Researcher: The target is the bacterial glutaredoxin GrxC, and the site spans its Cys-Pro-His-Cys motif and nearby helices and loops. The binder is an antibody Fv, numbered sequentially along each chain.

Target: MLTVYAAAWCPHCTKTVEFLKKHGIAFTYMEIEDQPEDVIDKIIQVNGGDDWVVPTLAYNGKWREGRFYNERTLLSDLKALGVPV

Starting binder: VH: QVQLQQSGPRLVRPSQTLSLTCAISGDFDPDKIYIWSWIRQSPSRGLEWLGRTYYTTKWYNDYAVSVKSRITVNPDTSRNQFTLQLNSVTPEDTALYYCARVLFSEDINSYDPFGYWGQGTLVTVSS VL: QSALTQPASVSGSPGQSITISCTGTSSDVRRYRFVNWYQQHPDKAPKVLLYEVSKRPSGVSSRFSGSKSGNTASLTISGLQAEDQADYHCSSGLRMGQVVFGGGTKLTVL

Computed backbone of the complex, before any changes:
């Protein structure tokens, strides 16, 4: 299952979630500021070790770092993760 | 060039609603997200962020915890403006009110600076 | 009270360097990730000087520089000029998308 680590106040997270819903892509939403420290530390590591960035994506043990919303980039990233699109 | 022009009353009585308007001019890229905010300034409290609105497929709002129960920020796309409503005001709401837009349209973590400001509207709350 | 503490005032002479501090009062250091600085002349709206601690927007002099260590961000103004006399504000993001400003610092150029 695709997992989306995001913040409700983040506009790029909002656009990413809207895209996933519009295209019928199944996902689990996780509010980043509510996650346990070990999860936050992993997301920090995925994003280069300085801080967490959202939205960060995870699928079957693969991760995609936080990026601003771009539809073409998001589709490419989902395919690279192996998410059915 | 982005310009923000404010309007609204200078005097509001306690318990009433403070309403301010921010008119927006400039060219905007429809593919970008712009964050429109209200900030106020007083000698006792300094600068205070009040809230914001932005559009993706619909309008979203985020409000400062201190005013969340009393504030509404509304876009008016037909007039290229957005408004502030602050209910149940007290003299502690007396301040210079600014509308603002964040400097960049691509804010990953929503910490971008406020780069465009209206001229400010001094609102006094007194009876 | 603000979660960001600035000195109420600082002063310097033309040509000197001065530093204005902005210190977080919360133990959660993640709350002060991206510190912004604003300059405000009397009767004017604030103007962005620095964002993301140390980045300068186009048109801002290289005399303004920024740094951060732990919970303290610093604005340094080198080669102080009379026109630098103004109020200076820091801001940062907090949890839940909140924004906080420091109390402001009045800079006097003597």
């Amino acid at each position: 299952m695709l997992t989306v680590y995001a913040a409700a106040w983040c506009p790029h997270c909002t656009k990413t979630v809207e895209f996933l819903k519009k295209h019928g892509i199944a996902f689990t939403y996780m509010e980043i500021e509510d996650q346990p420290e070990d999860v936050i530390d992993k997301i920090i590591q995925v994003n280069g070790g300085d801080d967490w960035v959202v939205p960060t994506l995870a699928y079957n043990g693969k991760w995609r770092e936080g990026r601003f919303y771009n539809e073409r980039t998001l589709l490419s990233d989902l395919k690279a993760l192996g998410v059915p699109v | 060039q982005v310009q923000l022009q404010q309007s609204g009353p200078r005097l509001v009585r306690p318990s009433q609603t403070l309403s301010l308007t921010c008119a927006i001019s400039g060219d905007f890229d429809p593919d970008k997200i712009y964050i429109w905010s209200w900030i106020r300034q007083s000698p006792s409290r300094g600068l205070e962020w009040l809230g914001r609105t932005y559009y993706t497929t619909k309008w979203y709002n985020d409000y400062a915890v201190s005013v969340k129960s009393r504030i509404t920020v509304n876009p008016d796309t037909s007039r290229n403006q957005f408004t502030l409503q602050l209910n149940s005001v007290t003299p502690e709401d007396t301040a210079l009110y600014y509308c603002a837009r964040v400097l960049f349209s691509e804010d990953i973590n929503s910490y971008d600076p406020f780069g465009y400001w209206g001229q400010g509207t001094l609102v006094t709350v007194s009876s | 009270q603000s979660a960001l503490t600035q000195p109420a005032s600082v002063s310097g002479s033309p040509g000197q360097s001065i530093t204005i501090s902005c210190t977080g009062t919360s133990s959660d250091v993640r709350r002060y990730r991206f510190v912004n600085w604003y300059q405000q002349h009397p009767d004017k709206a604030p103007k962005v000087l620095l964002y993301e601690v140390s980045k300068r927007p186009s048109g801002v002099s290289s005399r303004f520089s920024g740094s951060k260590s732990g919970n303290t961000a610093s604005l340094t103004i080198s080669g102080l000029q009379a026109e630098d006399q103004a109020d200076y504000h820091c801001s940062s993001g907090l949890r839940m998308g909140q924004v906080v400003f420091g109390g402001g610092t009045k800079l006097t150029v003597l």

Modeller: All structures and binding changes here are computed, with no confirmation by measurement. Each design is compared with the parent sequence, meaning the best so far.

Researcher: How do you rate heavy-chain Y60N+I108L + light-chain R30Y?

Modeller: Very harmful, most likely. In the parent sequence, Tyr60 meets target Thr14 and hydrogen-bonds to Glu18, Ile108 rests against target Val53, Arg67 and Phe68, and Arg30 grazes target Ile40. The variant cannot be placed reliably, and no single mutation can be blamed.

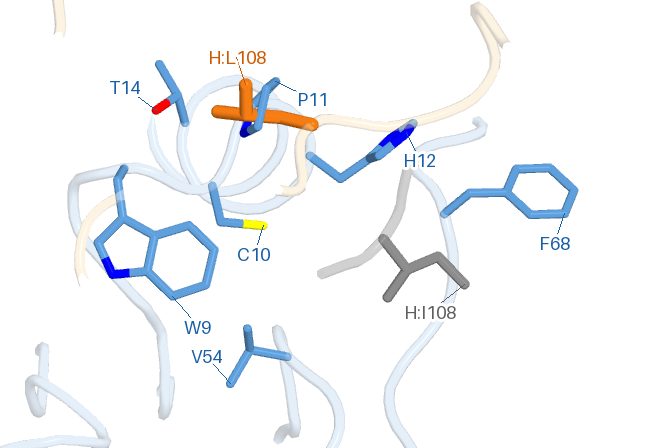
Heavy-chain I108L is overlaid on the parent pose, with the old side chain gray, the new orange, and target residues including Val54 and Phe68 blue. Throughout, dashed lines are the polar contacts of just the one model drawn; the text follows the consensus of the predictions, so the two can differ.

Researcher: Does light-chain R33A impair binding?

Modeller: Yes, severely, in the prediction. Arg33 lies against target Asp51, and no dependable pose emerges with alanine. A long, positive side chain probably suits that acidic spot.

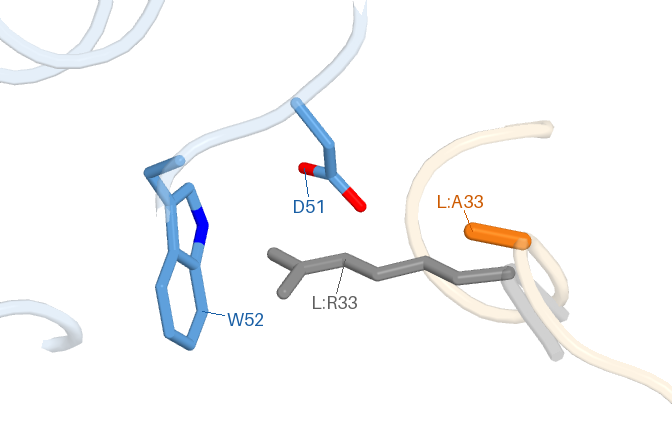
Light-chain R33A is overlaid on the parent pose near target Asp51 and Trp52.

Researcher: Would I regret ordering heavy-chain T56N+I108W?

Modeller: Probably; predicted binding gets much worse. Thr56 normally contacts target Lys15 and hydrogen-bonds to Glu18. Asparagine may disturb that fit, or tryptophan may crowd target Phe68, but the new pose is too uncertain to tell.

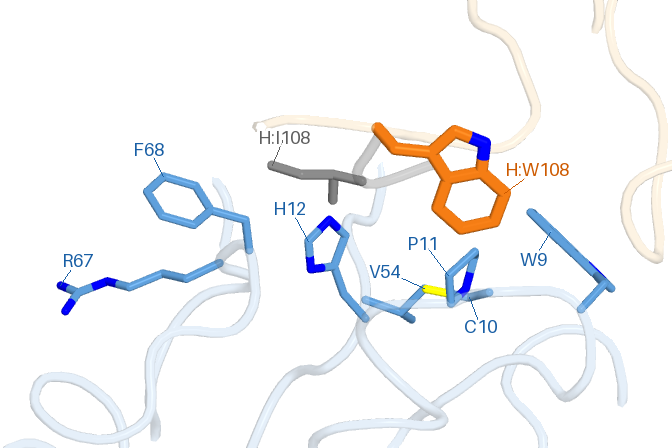
Heavy-chain I108W is overlaid on the parent pose near target Arg67 and Phe68.

Researcher: Rate heavy-chain N109Y + light-chain R33M+G97T.

Modeller: Strongly harmful, most likely, with no trustworthy pose. Asn109 and Gly97 only skim the target around Trp9. Removing Arg33's charge beside target Asp51 is a plausible cause, though not isolated here.

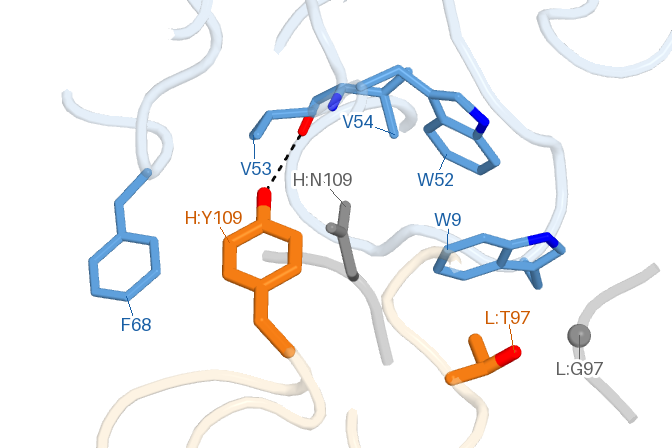
Heavy-chain N109Y and light-chain G97T appear with target Trp9, Trp52 and Val53.

Researcher: Does heavy-chain E106I+I108D + light-chain R95K impair binding?

Modeller: Yes, modelled binding falls sharply, and the pose is unresolved. In the parent sequence, Glu106 brushes target His12 and Phe68, while Arg95 bonds to the target's Glu33 backbone and pairs with Asp34. Lysine may not reproduce those bonds, and aspartate seems ill-suited to Ile108's largely hydrophobic patch.

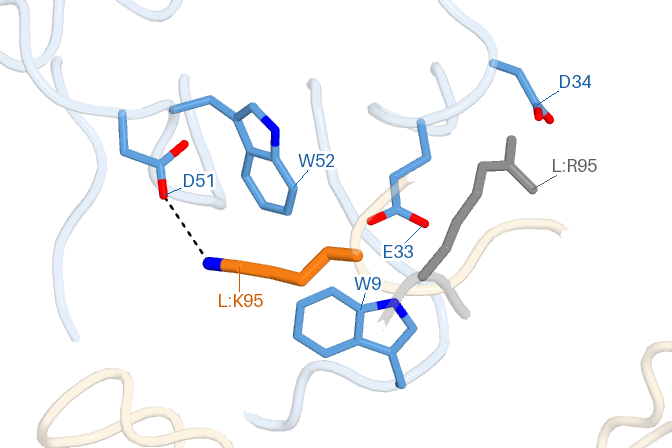
Light-chain R95K appears with target Glu33 and Asp34.

Researcher: Is heavy-chain T57K something I'd regret ordering?

Modeller: Probably; computed binding is far worse, without a settled pose. Thr57 in CDR-H2 hydrogen-bonds to target Glu18. Lysine offers a complementary charge but may be too long for this close contact.

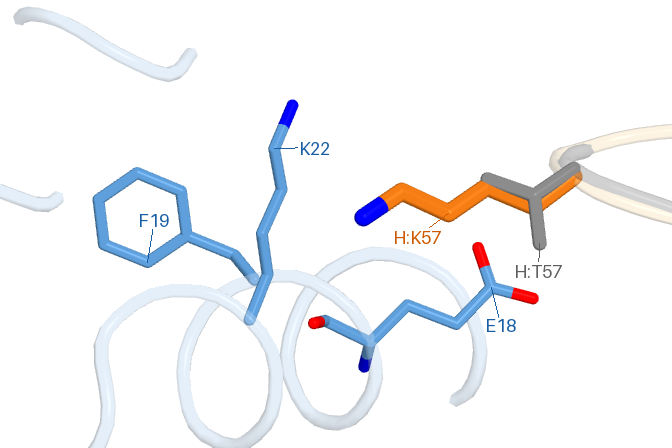
Heavy-chain T57K is overlaid on the parent pose near target Glu18 and Lys22.

Researcher: How does heavy-chain T57S+I108D rate?

Modeller: Harmful, most likely. Ser57 keeps the hydrogen bond to target Glu18 and adds one from its backbone, whereas Asp108 gives up isoleucine's contacts with target Val53, Arg67 and Phe68. That suggests the aspartate is the liability.

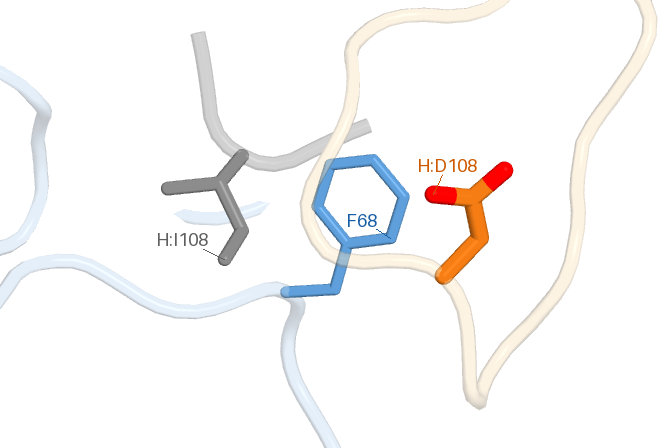
Heavy-chain I108D appears near target Phe68, with the old binder overlaid on the new pose.

Researcher: Does heavy-chain T57S+N109K+P113V impair binding?

Modeller: No, it improves predicted binding and becomes the parent sequence. Ser57 still bonds to target Glu18. Where asparagine made only glancing contact, Lys109 in CDR-H3 lies along target Val53 and forms a salt bridge with Glu65. Position 113 has no lasting contact before or after.

The pose also shifts. Heavy-chain Thr56, Phe104 and Tyr111 gain target Thr14, Phe68 and Cys10, respectively. Heavy-chain Asp62 and Ile108 lose target Trp9 and Val53, and light-chain Arg95 loses its bridge to target Asp34. Lysine is an appealing explanation, but the credit belongs to the set.

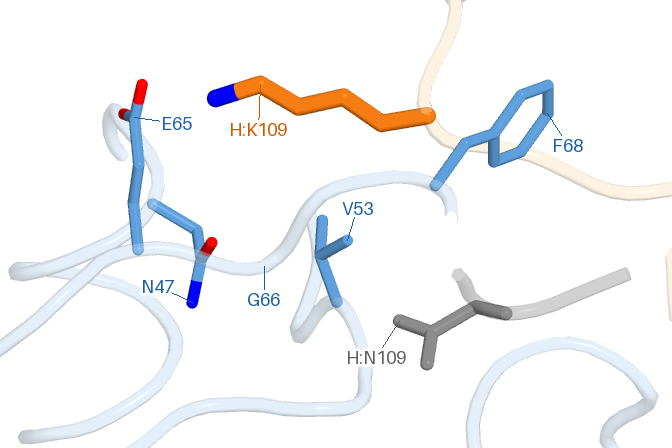
Heavy-chain N109K appears near target Val53 and Glu65, with the old binder overlaid on the new pose.

Researcher: Would I regret heavy-chain T56N + light-chain G97T?

Modeller: Probably; binding is expected to be much weaker, and no reliable pose results. Thr56 sits against target Thr14 and Lys15, and Gly97 grazes target Trp9. Either spot may have little room for a different shape.

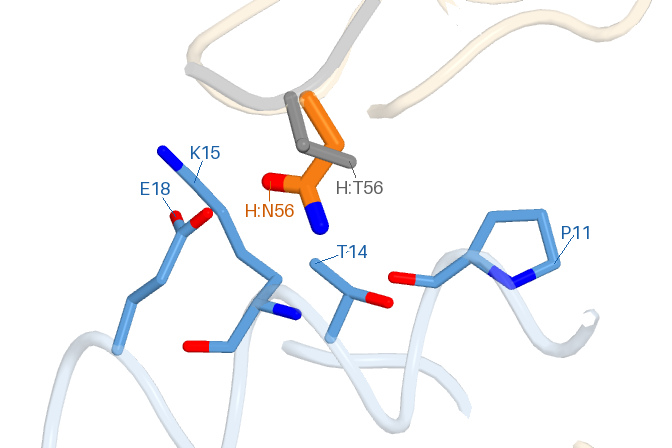
Heavy-chain T56N is overlaid on the parent pose near target Thr14, Lys15 and Glu18.

Researcher: Rate heavy-chain S110M + light-chain R95K+M96L.

Modeller: Neutral, most likely, so the parent sequence stays. Position 110 brushes target Phe68 either way. Lys95 loses arginine's hydrogen bond to target Glu33, while Leu96 keeps its own, which comes from the backbone and can survive a side-chain swap.

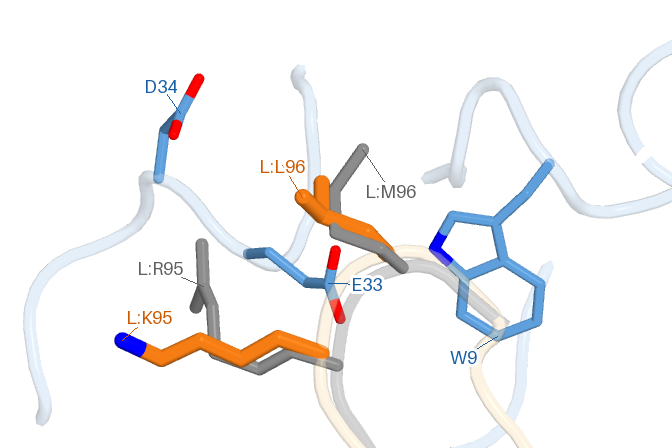
Light-chain R95K+M96L appears with target Trp9, Glu33 and Asp34.

Researcher: Does light-chain Y32H impair binding?

Modeller: No; predicted binding is about the same, and the mutation is not kept. Tyr32 hardly reaches target Asp51, whereas His32 bonds to it backbone to backbone and meets target Ile44. Losses may offset this: heavy-chain Arg52's bond to target Trp9 and heavy-chain Tyr111's contact with target Pro11.

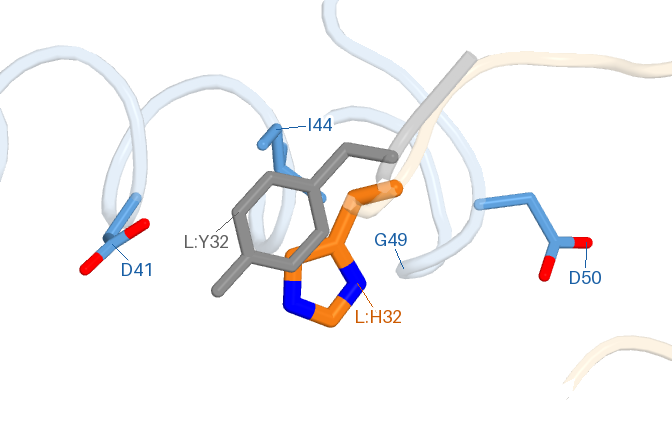
Light-chain Y32H appears with target Ile44 and Asp50.

Researcher: Would I regret ordering heavy-chain Y54F + light-chain M96V?

Modeller: Probably; modelled binding gets worse. Position 54 still rests on target Pro11, and position 96 keeps its backbone bond to target Glu33, so the contacts do not explain the drop.

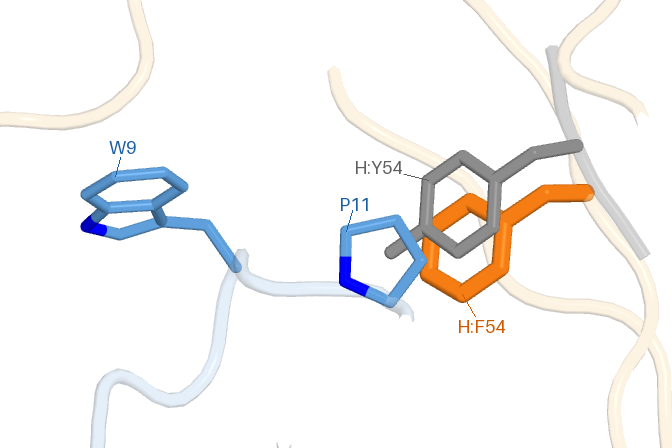
Heavy-chain Y54F appears with target Trp9 and Pro11.

Researcher: How do you rate heavy-chain Y54L+S110Y?

Modeller: Very harmful, most likely. Leu54 retains target Pro11, and Tyr110 trades a faint touch on target Phe68 for contact with Trp9. But the pose moves, which may be the cost: heavy-chain Ile33 leaves target His12, and heavy-chain Arg52 and Lys109 lose their bonds to target Trp9 and Glu65.

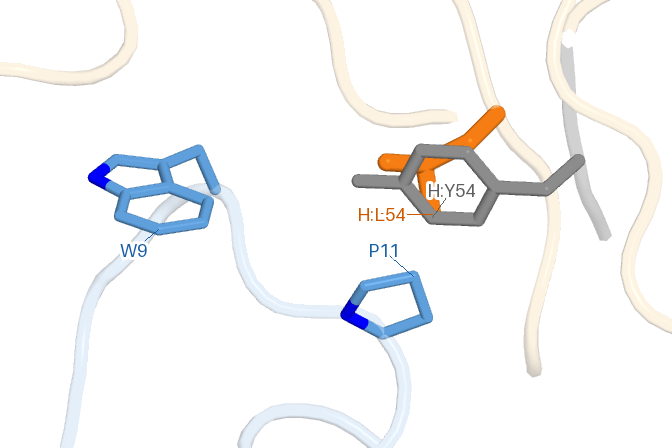
Heavy-chain Y54L appears with target Trp9 and Pro11.

Researcher: Does heavy-chain K109Y + light-chain M96V impair binding?

Modeller: Yes, greatly, by prediction. Tyr109 keeps target Val53 but cannot form the salt bridge with Glu65. Val96 and light-chain Arg95 lose their hydrogen bonds to target Glu33. Gains elsewhere, including a salt bridge from Arg95 to that glutamate, apparently fail to compensate.

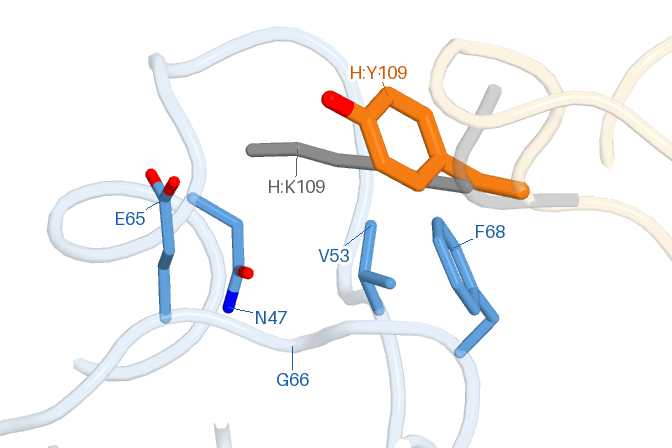
Heavy-chain K109Y appears with target Val53 and Glu65.

Researcher: Would I regret heavy-chain L103Y+K109W + light-chain Y32D?

Modeller: Probably; computed binding declines. Position 103 stays off the target, and Asp32 loses tyrosine's slight contact with target Asp51, perhaps through repulsion. Trp109 spreads over target Val53, Gly66, Arg67 and Phe68 but forfeits the Glu65 bridge, suggesting that broader contact may not replace charge pairing.

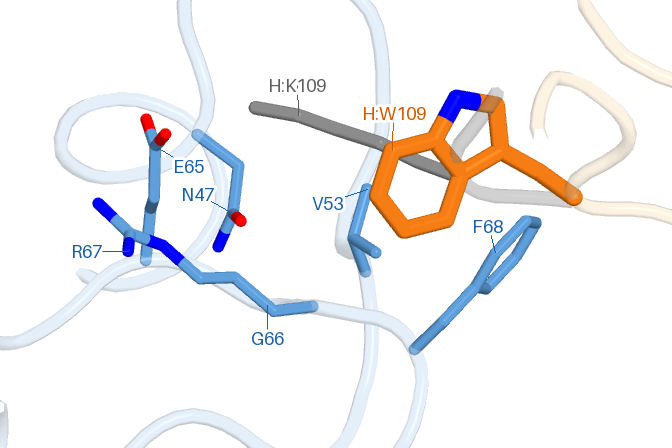
Heavy-chain K109W appears with target Val53, Glu65 and Phe68.

Researcher: Rate light-chain F34M.

Modeller: Beneficial, most likely, and it joins the parent sequence. Met34 in CDR-L1 keeps phenylalanine's backbone bond and packing with target Asp51 but drops Val53. A flexible chain may fit this loop more easily, although the contacts alone do not explain the gain.

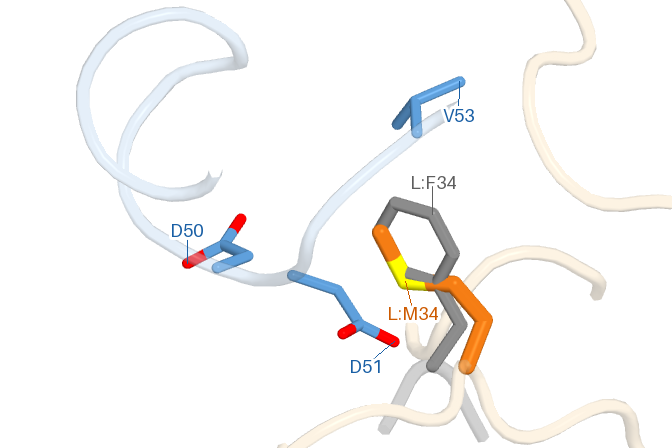
Light-chain F34M appears with target Asp50, Asp51 and Val53.

Researcher: Does heavy-chain I35V+F104N impair binding?

Modeller: No, predicted binding improves, and both mutations are kept. The smaller side chains ease away from target Pro11 and Phe68, respectively, while heavy-chain Tyr111 gains target Val54. Trimming may let that tyrosine settle, but neither mutation is assessed alone.

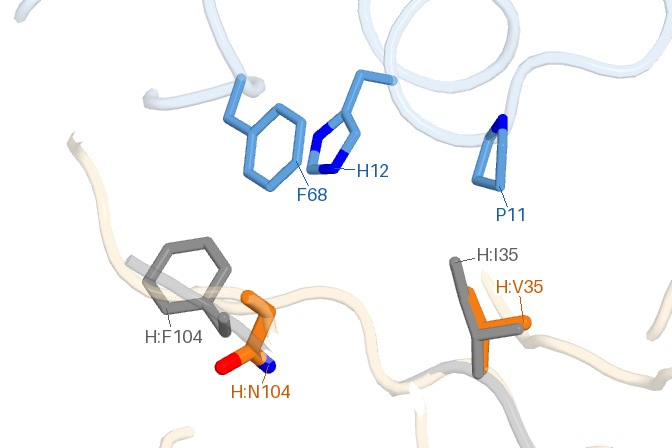
Heavy-chain I35V+F104N appears with target Pro11, His12 and Phe68.

Researcher: Which design ranks highest overall?

Modeller: The one carrying heavy-chain I35V+T57S+F104N+N109K+P113V + light-chain F34M. It has a confidently modelled interface and is predicted to bind far better than the start.

Final binder: VH: QVQLQQSGPRLVRPSQTLSLTCAISGDFDPDKIYVWSWIRQSPSRGLEWLGRTYYTSKWYNDYAVSVKSRITVNPDTSRNQFTLQLNSVTPEDTALYYCARVLNSEDIKSYDVFGYWGQGTLVTVSS VL: QSALTQPASVSGSPGQSITISCTGTSSDVRRYRMVNWYQQHPDKAPKVLLYEVSKRPSGVSSRFSGSKSGNTASLTISGLQAEDQADYHCSSGLRMGQVVFGGGTKLTVL

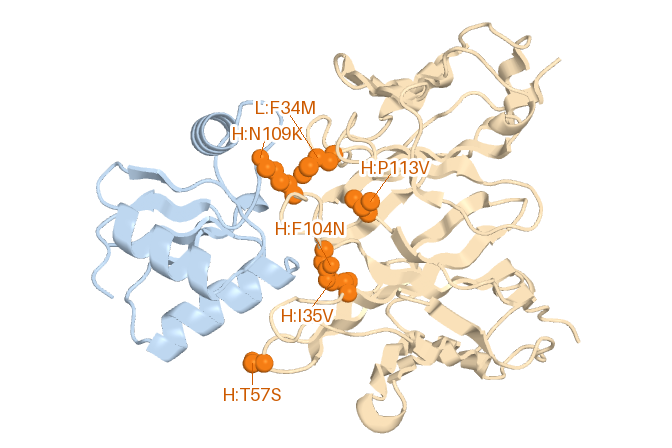
The final complex shows the target in pale blue and the binder in pale orange, with side chains that differ from the start as orange spheres.

Researcher: What does this target want from a binder?

Modeller: Along the target helix from Pro11 to Glu18, the predictions favor packing from heavy-chain Ile33, Tyr54 and Tyr60, with small hydroxyl residues at heavy-chain 56 and 57 bonding to target Glu18. Heavy-chain Arg52 holds the target's Trp9 backbone.

In CDR-H3, they favor hydrophobic Ile108 against target Phe68, aromatic Tyr111 across target Trp9, Cys10, Val54 and Phe68, and Lys109 along target Val53, although its Glu65 bridge is absent from the final model. Smaller residues at heavy-chain 35 and 104 are favored as a pair.

On the light chain, they favor positive Arg33 and flexible Met34 near target Asp51, plus hydrogen bonds from positions 95 and 96 to target Glu33.

They argue against replacing light-chain Arg33 or putting lysine at heavy-chain 57. Less certainly, because those mutations come in combinations, they also disfavor aromatics at heavy-chain 109, valine at light-chain 96, and replacing heavy-chain Tyr54, Thr56 or Ile108.